# Mutating a nanobody against archease

The target was the protein archease from Methanopyrus kandleri.

Target sequence: MPWEEIEHTADAAFRVWADTPEDLLVEAAKALFDLITDLDAVEPEEEVEIEAEGGDLVELLHDWLEEIHFRHEIDGMLFSDFEVKELKKEEGWKVRGVARGEPYDPDRHPFHTEVKAVTYHNMKVEREDGRWVAEYVVDL

Starting nanobody, numbered sequentially rather than by an antibody scheme: QLQLVESGGGLVQAGGSMRLSCAASGTIRGYIMGWHRQAPGKQRELVAKIANGHTEYDDSVKGRFTISRDNTKNTVYLQMNSLKVEDTAVYYCAAEGIFRPSLGYWGQGTQVTVSS

Folding the sequences together gives this model.
Amino acid sequence: MPWEEIEHTADAAFRVWADTPEDLLVEAAKALFDLITDLDAVEPEEEVEIEAEGGDLVELLHDWLEEIHFRHEIDGMLFSDFEVKELKKEEGWKVRGVARGEPYDPDRHPFHTEVKAVTYHNMKVEREDGRWVAEYVVDL
Amino acid sequence: QLQLVESGGGLVQAGGSMRLSCAASGTIRGYIMGWHRQAPGKQRELVAKIANGHTEYDDSVKGRFTISRDNTKNTVYLQMNSLKVEDTAVYYCAAEGIFRPSLGYWGQGTQVTVSS
């Protein structure tokens, strides 16, 4: 057959690194919101509590990013600052933290792209050369 | 899923007033909320929309209609004054994600009939 279906997806991918798992979660969230908006344009005036969990660090990272993304959508907020308050490993991983930002204002905030989902596609969290490294993909 | 239920429609004489309500099943903070209308034989058209304090109105209703929202009750209102026969239509409440414009919800509609 002289034809084939071409898979068409709009995705963005990130590679993130940090010295600790806590900082890795923070930098991953910053990367997501730098895609959505300009971090410097968003004032960290309001705080939203974020809780996430996972059986391993990949599941934890996914749940952390998904929860922040969900709150962004449902509360109509853009976020520019993130903090992990507590990260525990028991039978699985649990994190408690905050996302800081403000309600969307189209006169002040760029909105670059819609993110439909944070995927598990090629998601990884590894130690490399004494640092934590994560890679993740979002659907646009 | 966000569910939207309109109420307040009915029959009103020209020059009269009517207030429509749209109750949402969840928070409306993350949505552009709007009212659309569809007259018999016509396409559905935007009447008014509101997001984060910003409002926009179709020219045909400016000065007569006011859209407002109550985020604590997850309810959007359309106050319609100085009603004209040409305002007769089915009025629909709509929600569009502020950050997810591909995500939209519609109510079932409420009939407004303006008699001369």

All structures and outcomes here were predicted rather than measured, so real binding may differ.

## Mutant 1

The first mutation was R to N at position 100, in the binder's CDR3, where arginine lay against target K116 and formed a salt bridge with target E114. The mutant ranked about the same, so the starting design remained the reference. Asparagine instead hydrogen-bonded to target E73, which may have offset the lost ion pair.

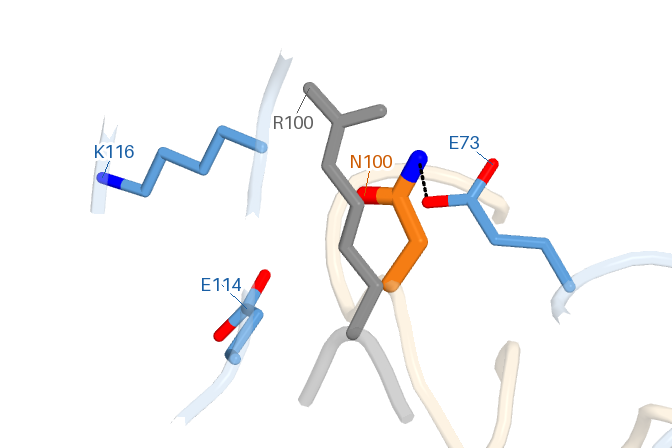
R to N at position 100, with the old side chain gray, the new one orange, and target E73, E114 and K116 blue. Each close-up shows one of several predicted models, with close polar atoms joined by dashes; only those that persist from model to model count as bonds in the text.

## Mutant 2

G to E at position 53 replaced a CDR2 glycine that had no consistent target contact. The modelled interface improved slightly, and this became the reference. Glutamate found no regular partner either, although binder R100 gained contact with target E73. Any benefit was probably indirect, perhaps through a less flexible loop.

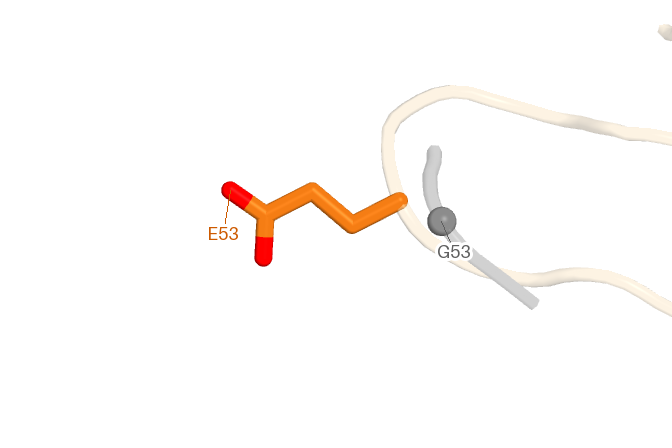
G to E at position 53, with no target residue close enough to draw.

## Mutant 3

L to I at position 103 altered a CDR3 residue that did not reliably touch the target. The ranking hardly moved, and leucine stayed. Isoleucine was similarly uninvolved. Binder T27 lost contact with target I74, as did binder P101 and S102 with target E114, suggesting that these interactions contributed little.

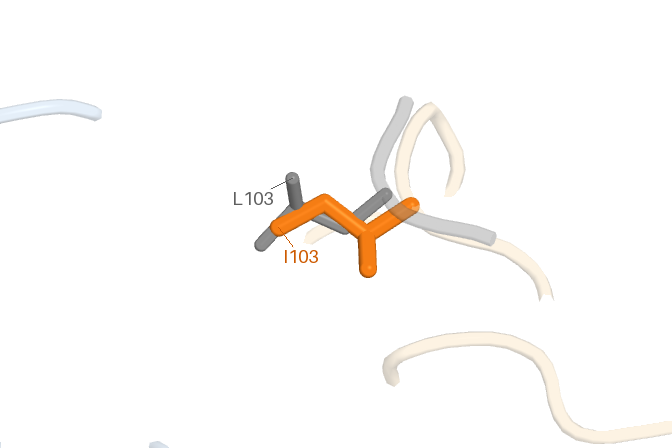
L to I at position 103, with no target residue nearby.

## Mutant 4

S to D at position 102 replaced a CDR3 serine hydrogen-bonded to target E114. The mutant was a poorer predicted binder and was dropped. Aspartate put a negative charge beside that glutamate, and binder R100 and P101 no longer rested against it. Repulsion was the likely cause.

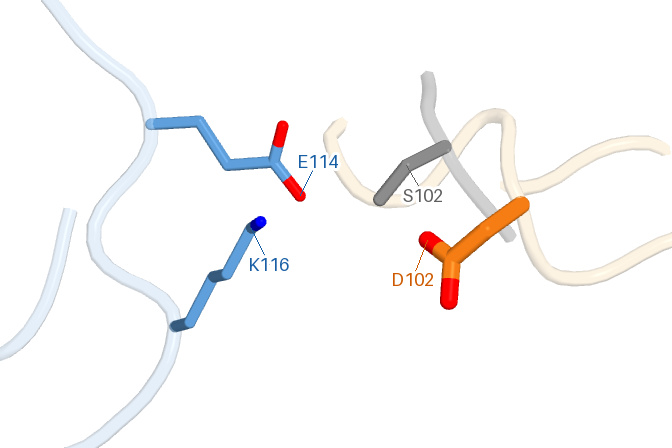
S to D at position 102, with target E114 and K116.

## Mutant 5

A to I at position 51 enlarged a CDR2 residue with no persistent target contact. It came out ahead in the prediction and became the reference. Isoleucine reached Y104 and P106 in a target loop, whose rings plausibly suited its branched hydrocarbon. Binder N52 gained a hydrogen bond to the backbone of target G76, and binder H54 one to target D107, while binder S102 lost its bond to target E114.

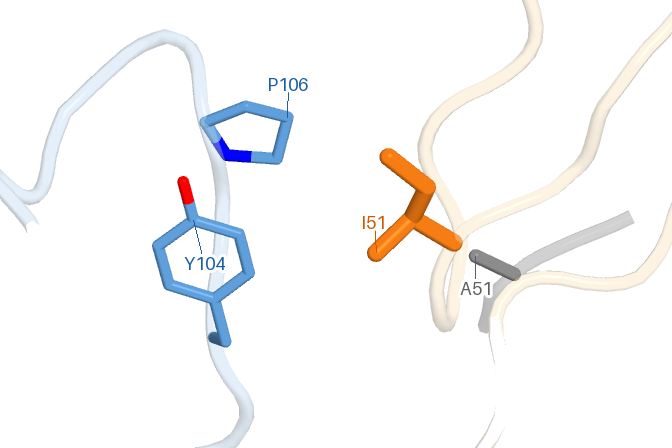
A to I at position 51, with target Y104 and P106.

## Mutant 6

E to Q at position 96 neutralized a CDR3 residue lacking a regular target partner. The prediction was essentially unchanged, so glutamate stayed. Glutamine also remained unengaged, while binder R100 traded contact with target E73 for K116. The charge at position 96 apparently mattered little.

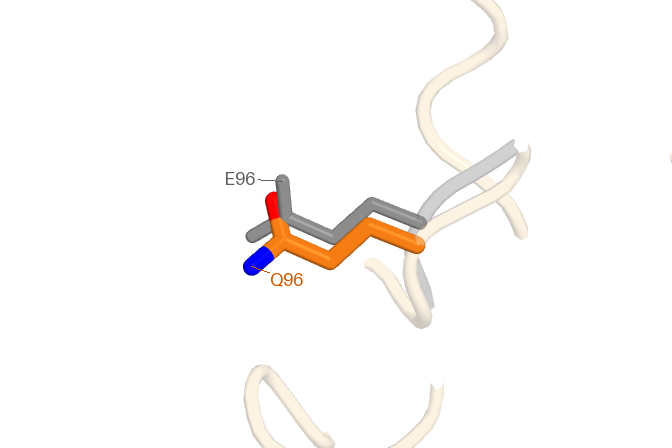
E to Q at position 96, with no target residue in range.

## Mutant 7

I to Q at position 98 changed a CDR3 side chain that leaned on target Y104. It ranked slightly lower and was set aside. Glutamine only grazed target G76, Y104 and F111, and binder N52 lost its bond to target G76. A polar amide probably fitted the aromatic surface less well.

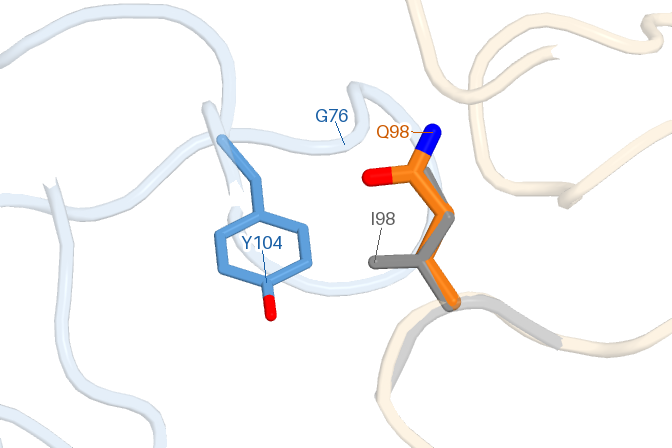
I to Q at position 98, with target G76 and Y104.

## Mutant 8

G to L at position 97 added bulk where CDR3 made no lasting target contact. The mutant finished about level and was not kept. Leucine did not engage the target either. Elsewhere, gains and losses may have cancelled, as when binder R29 switched its salt bridge from target D75 to E46.

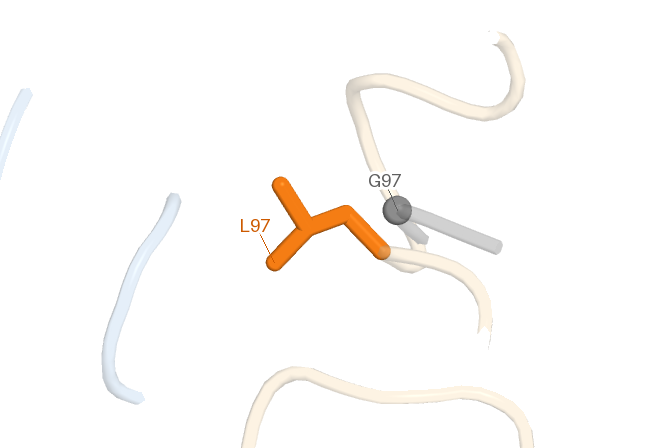
G to L at position 97, with no target residue nearby.

## Mutant 9

R to Y at position 29 replaced the CDR1 arginine that formed a salt bridge with target D75. The modelled interface deteriorated, so arginine was retained. Tyrosine still lay against the aspartate but offered no positive charge, which likely explained the decline.

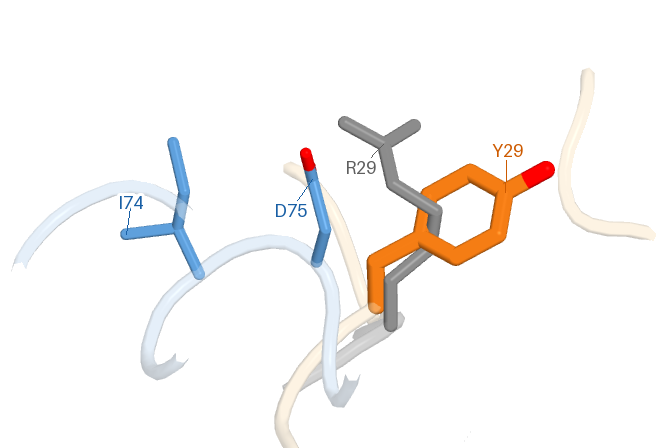
R to Y at position 29, with target I74 and D75.

## Mutant 10

H to Y at position 54 exchanged a CDR2 histidine that touched target P106 and hydrogen-bonded to target D107. This was a slightly better predicted binder and became the reference. Tyrosine rested against both residues without the hydrogen bond, so its larger ring may have compensated by covering the loop more fully.

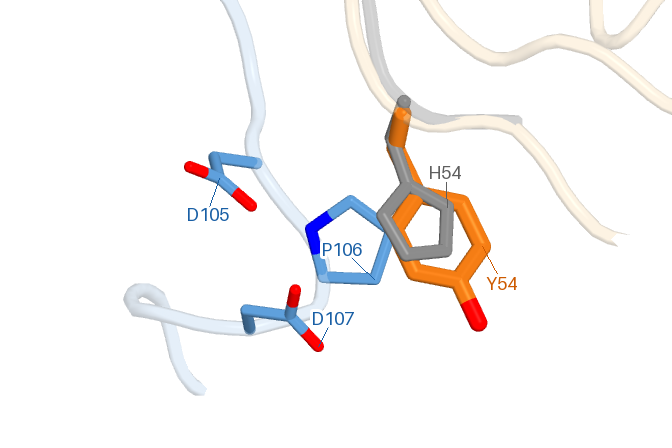
H to Y at position 54, with target D105, P106 and D107.

## Mutant 11

F to E at position 99 replaced the CDR3 ring nestled among target H72, G76, M77, L78, Y104 and F111. The mutant ranked far lower and was discarded. The nanobody could no longer be placed reliably on the target. Presumably this largely hydrophobic pocket could not compensate for stripping water from a carboxylate.

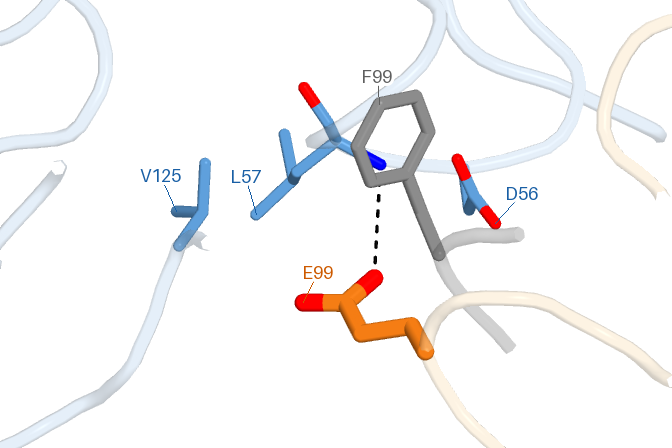
F to E at position 99, with the old binder overlaid on the new pose beside target D56, L57 and V125.

## Mutant 12

R to N at position 100 was repeated in the current reference, where arginine formed salt bridges with target E73 and E114. Again the prediction scarcely changed, and arginine stayed. Asparagine only brushed those glutamates, suggesting that the ion pairs offered little net benefit.

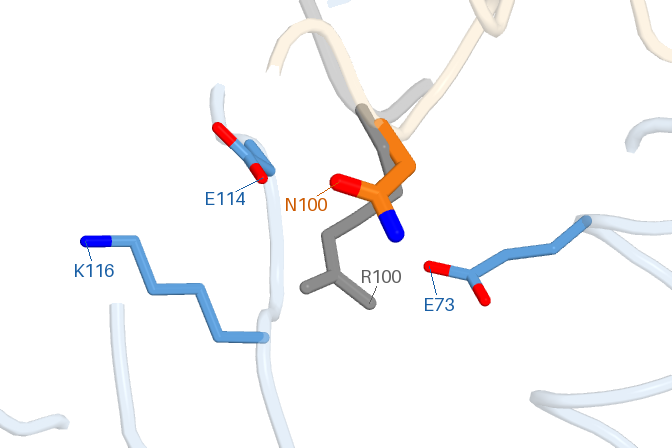
R to N at position 100, with target E73, E114 and K116.

## Mutant 13

F to D at position 99 substituted a short acid for the ring in the pocket around target M77, L78 and F111. It fell far behind in the prediction and was dropped. As with glutamate, no dependable binding arrangement emerged. Lost aromatic bulk and added charge could both have contributed.

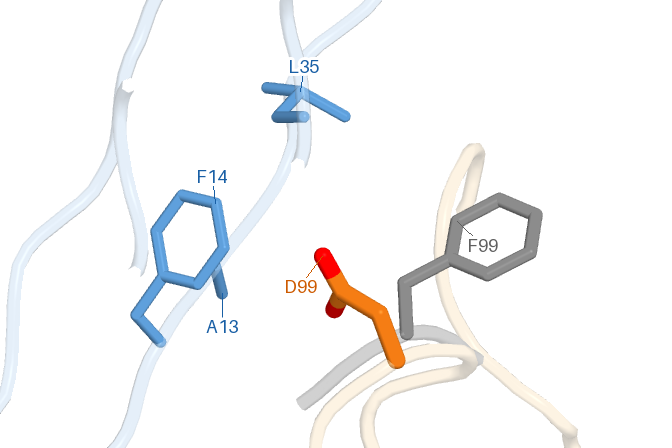
F to D at position 99, with the old binder overlaid on the new pose beside target A13, F14 and L35.

## Mutant 14

T to I at position 27 changed a CDR1 threonine that touched target I74. The mutation was expected to make little difference and was not adopted. Isoleucine failed to maintain the contact, again suggesting that it was dispensable.

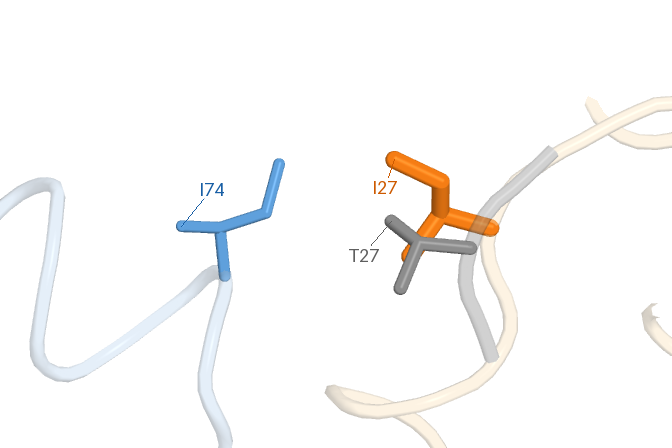
T to I at position 27, with target I74.

## Mutant 15

R to K at position 29 swapped the arginine paired with target D75 for another basic residue. It ranked about equally, leaving the reference unchanged. Lysine preserved the salt bridge. Together with the tyrosine result, this suggested that charge mattered more than exact shape.

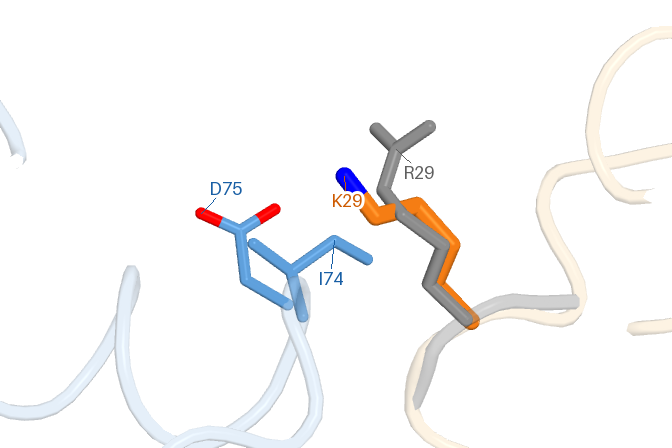
R to K at position 29, with target I74 and D75.

## Mutant 16

I to A at position 98 shortened the CDR3 side chain lying against target Y104. The mutation was expected to hurt and was not kept. Alanine still touched that tyrosine, but binder I51 no longer did, and the backbone hydrogen bond between binder G30 and target I74 disappeared. Isoleucine's bulk may have supported these surrounding contacts.

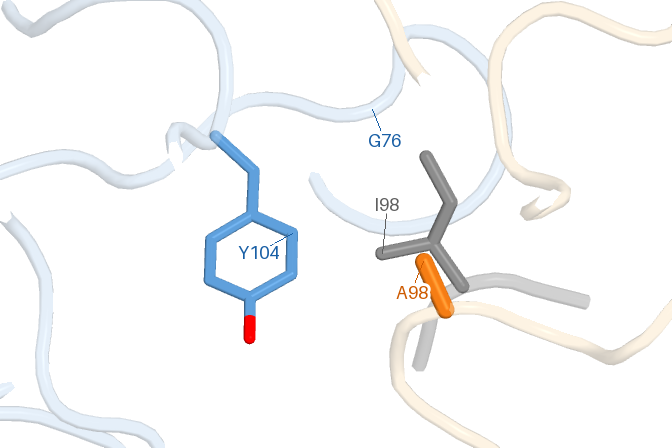
I to A at position 98, with target G76 and Y104.

## The final design

The best design was mutant 10, combining G to E at position 53, A to I at position 51 and H to Y at position 54. It ranked far higher than the start, with moderate confidence in its predicted interface.

Final sequence: QLQLVESGGGLVQAGGSMRLSCAASGTIRGYIMGWHRQAPGKQRELVAKIINEYTEYDDSVKGRFTISRDNTKNTVYLQMNSLKVEDTAVYYCAAEGIFRPSLGYWGQGTQVTVSS

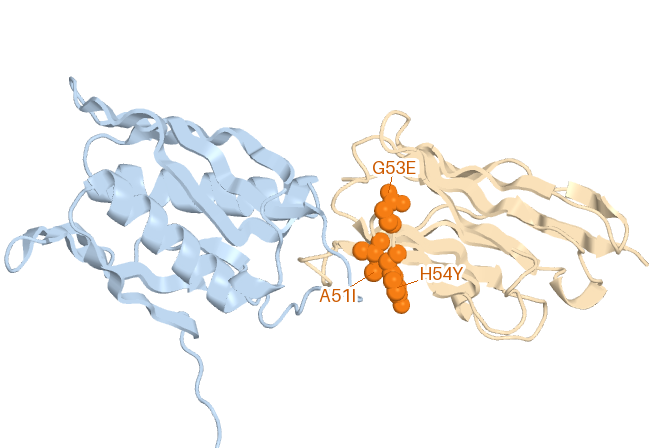
The final complex, with the target pale blue, the binder pale orange and the mutated side chains as orange spheres.

## What this target wants

Above all, the predictions favored keeping phenylalanine at binder position 99, in the pocket lined by target M77, L78, Y104 and F111. They also favored bulky hydrophobic side chains at binder positions 51 and 98 against target Y104 and, more modestly, tyrosine at 54 against target P106 and D107 and glutamate at the noncontacting position 53.

A positive residue, arginine or lysine, was preferred at binder position 29 opposite target D75, whereas the charge at 100 appeared optional. Binder G30 and N52 hydrogen-bonded to the target backbone, though neither was varied.

The predictions argued against acids at binder position 99, an acid at 102 beside target E114, a small or polar residue at 98, and giving up the positive charge at 29.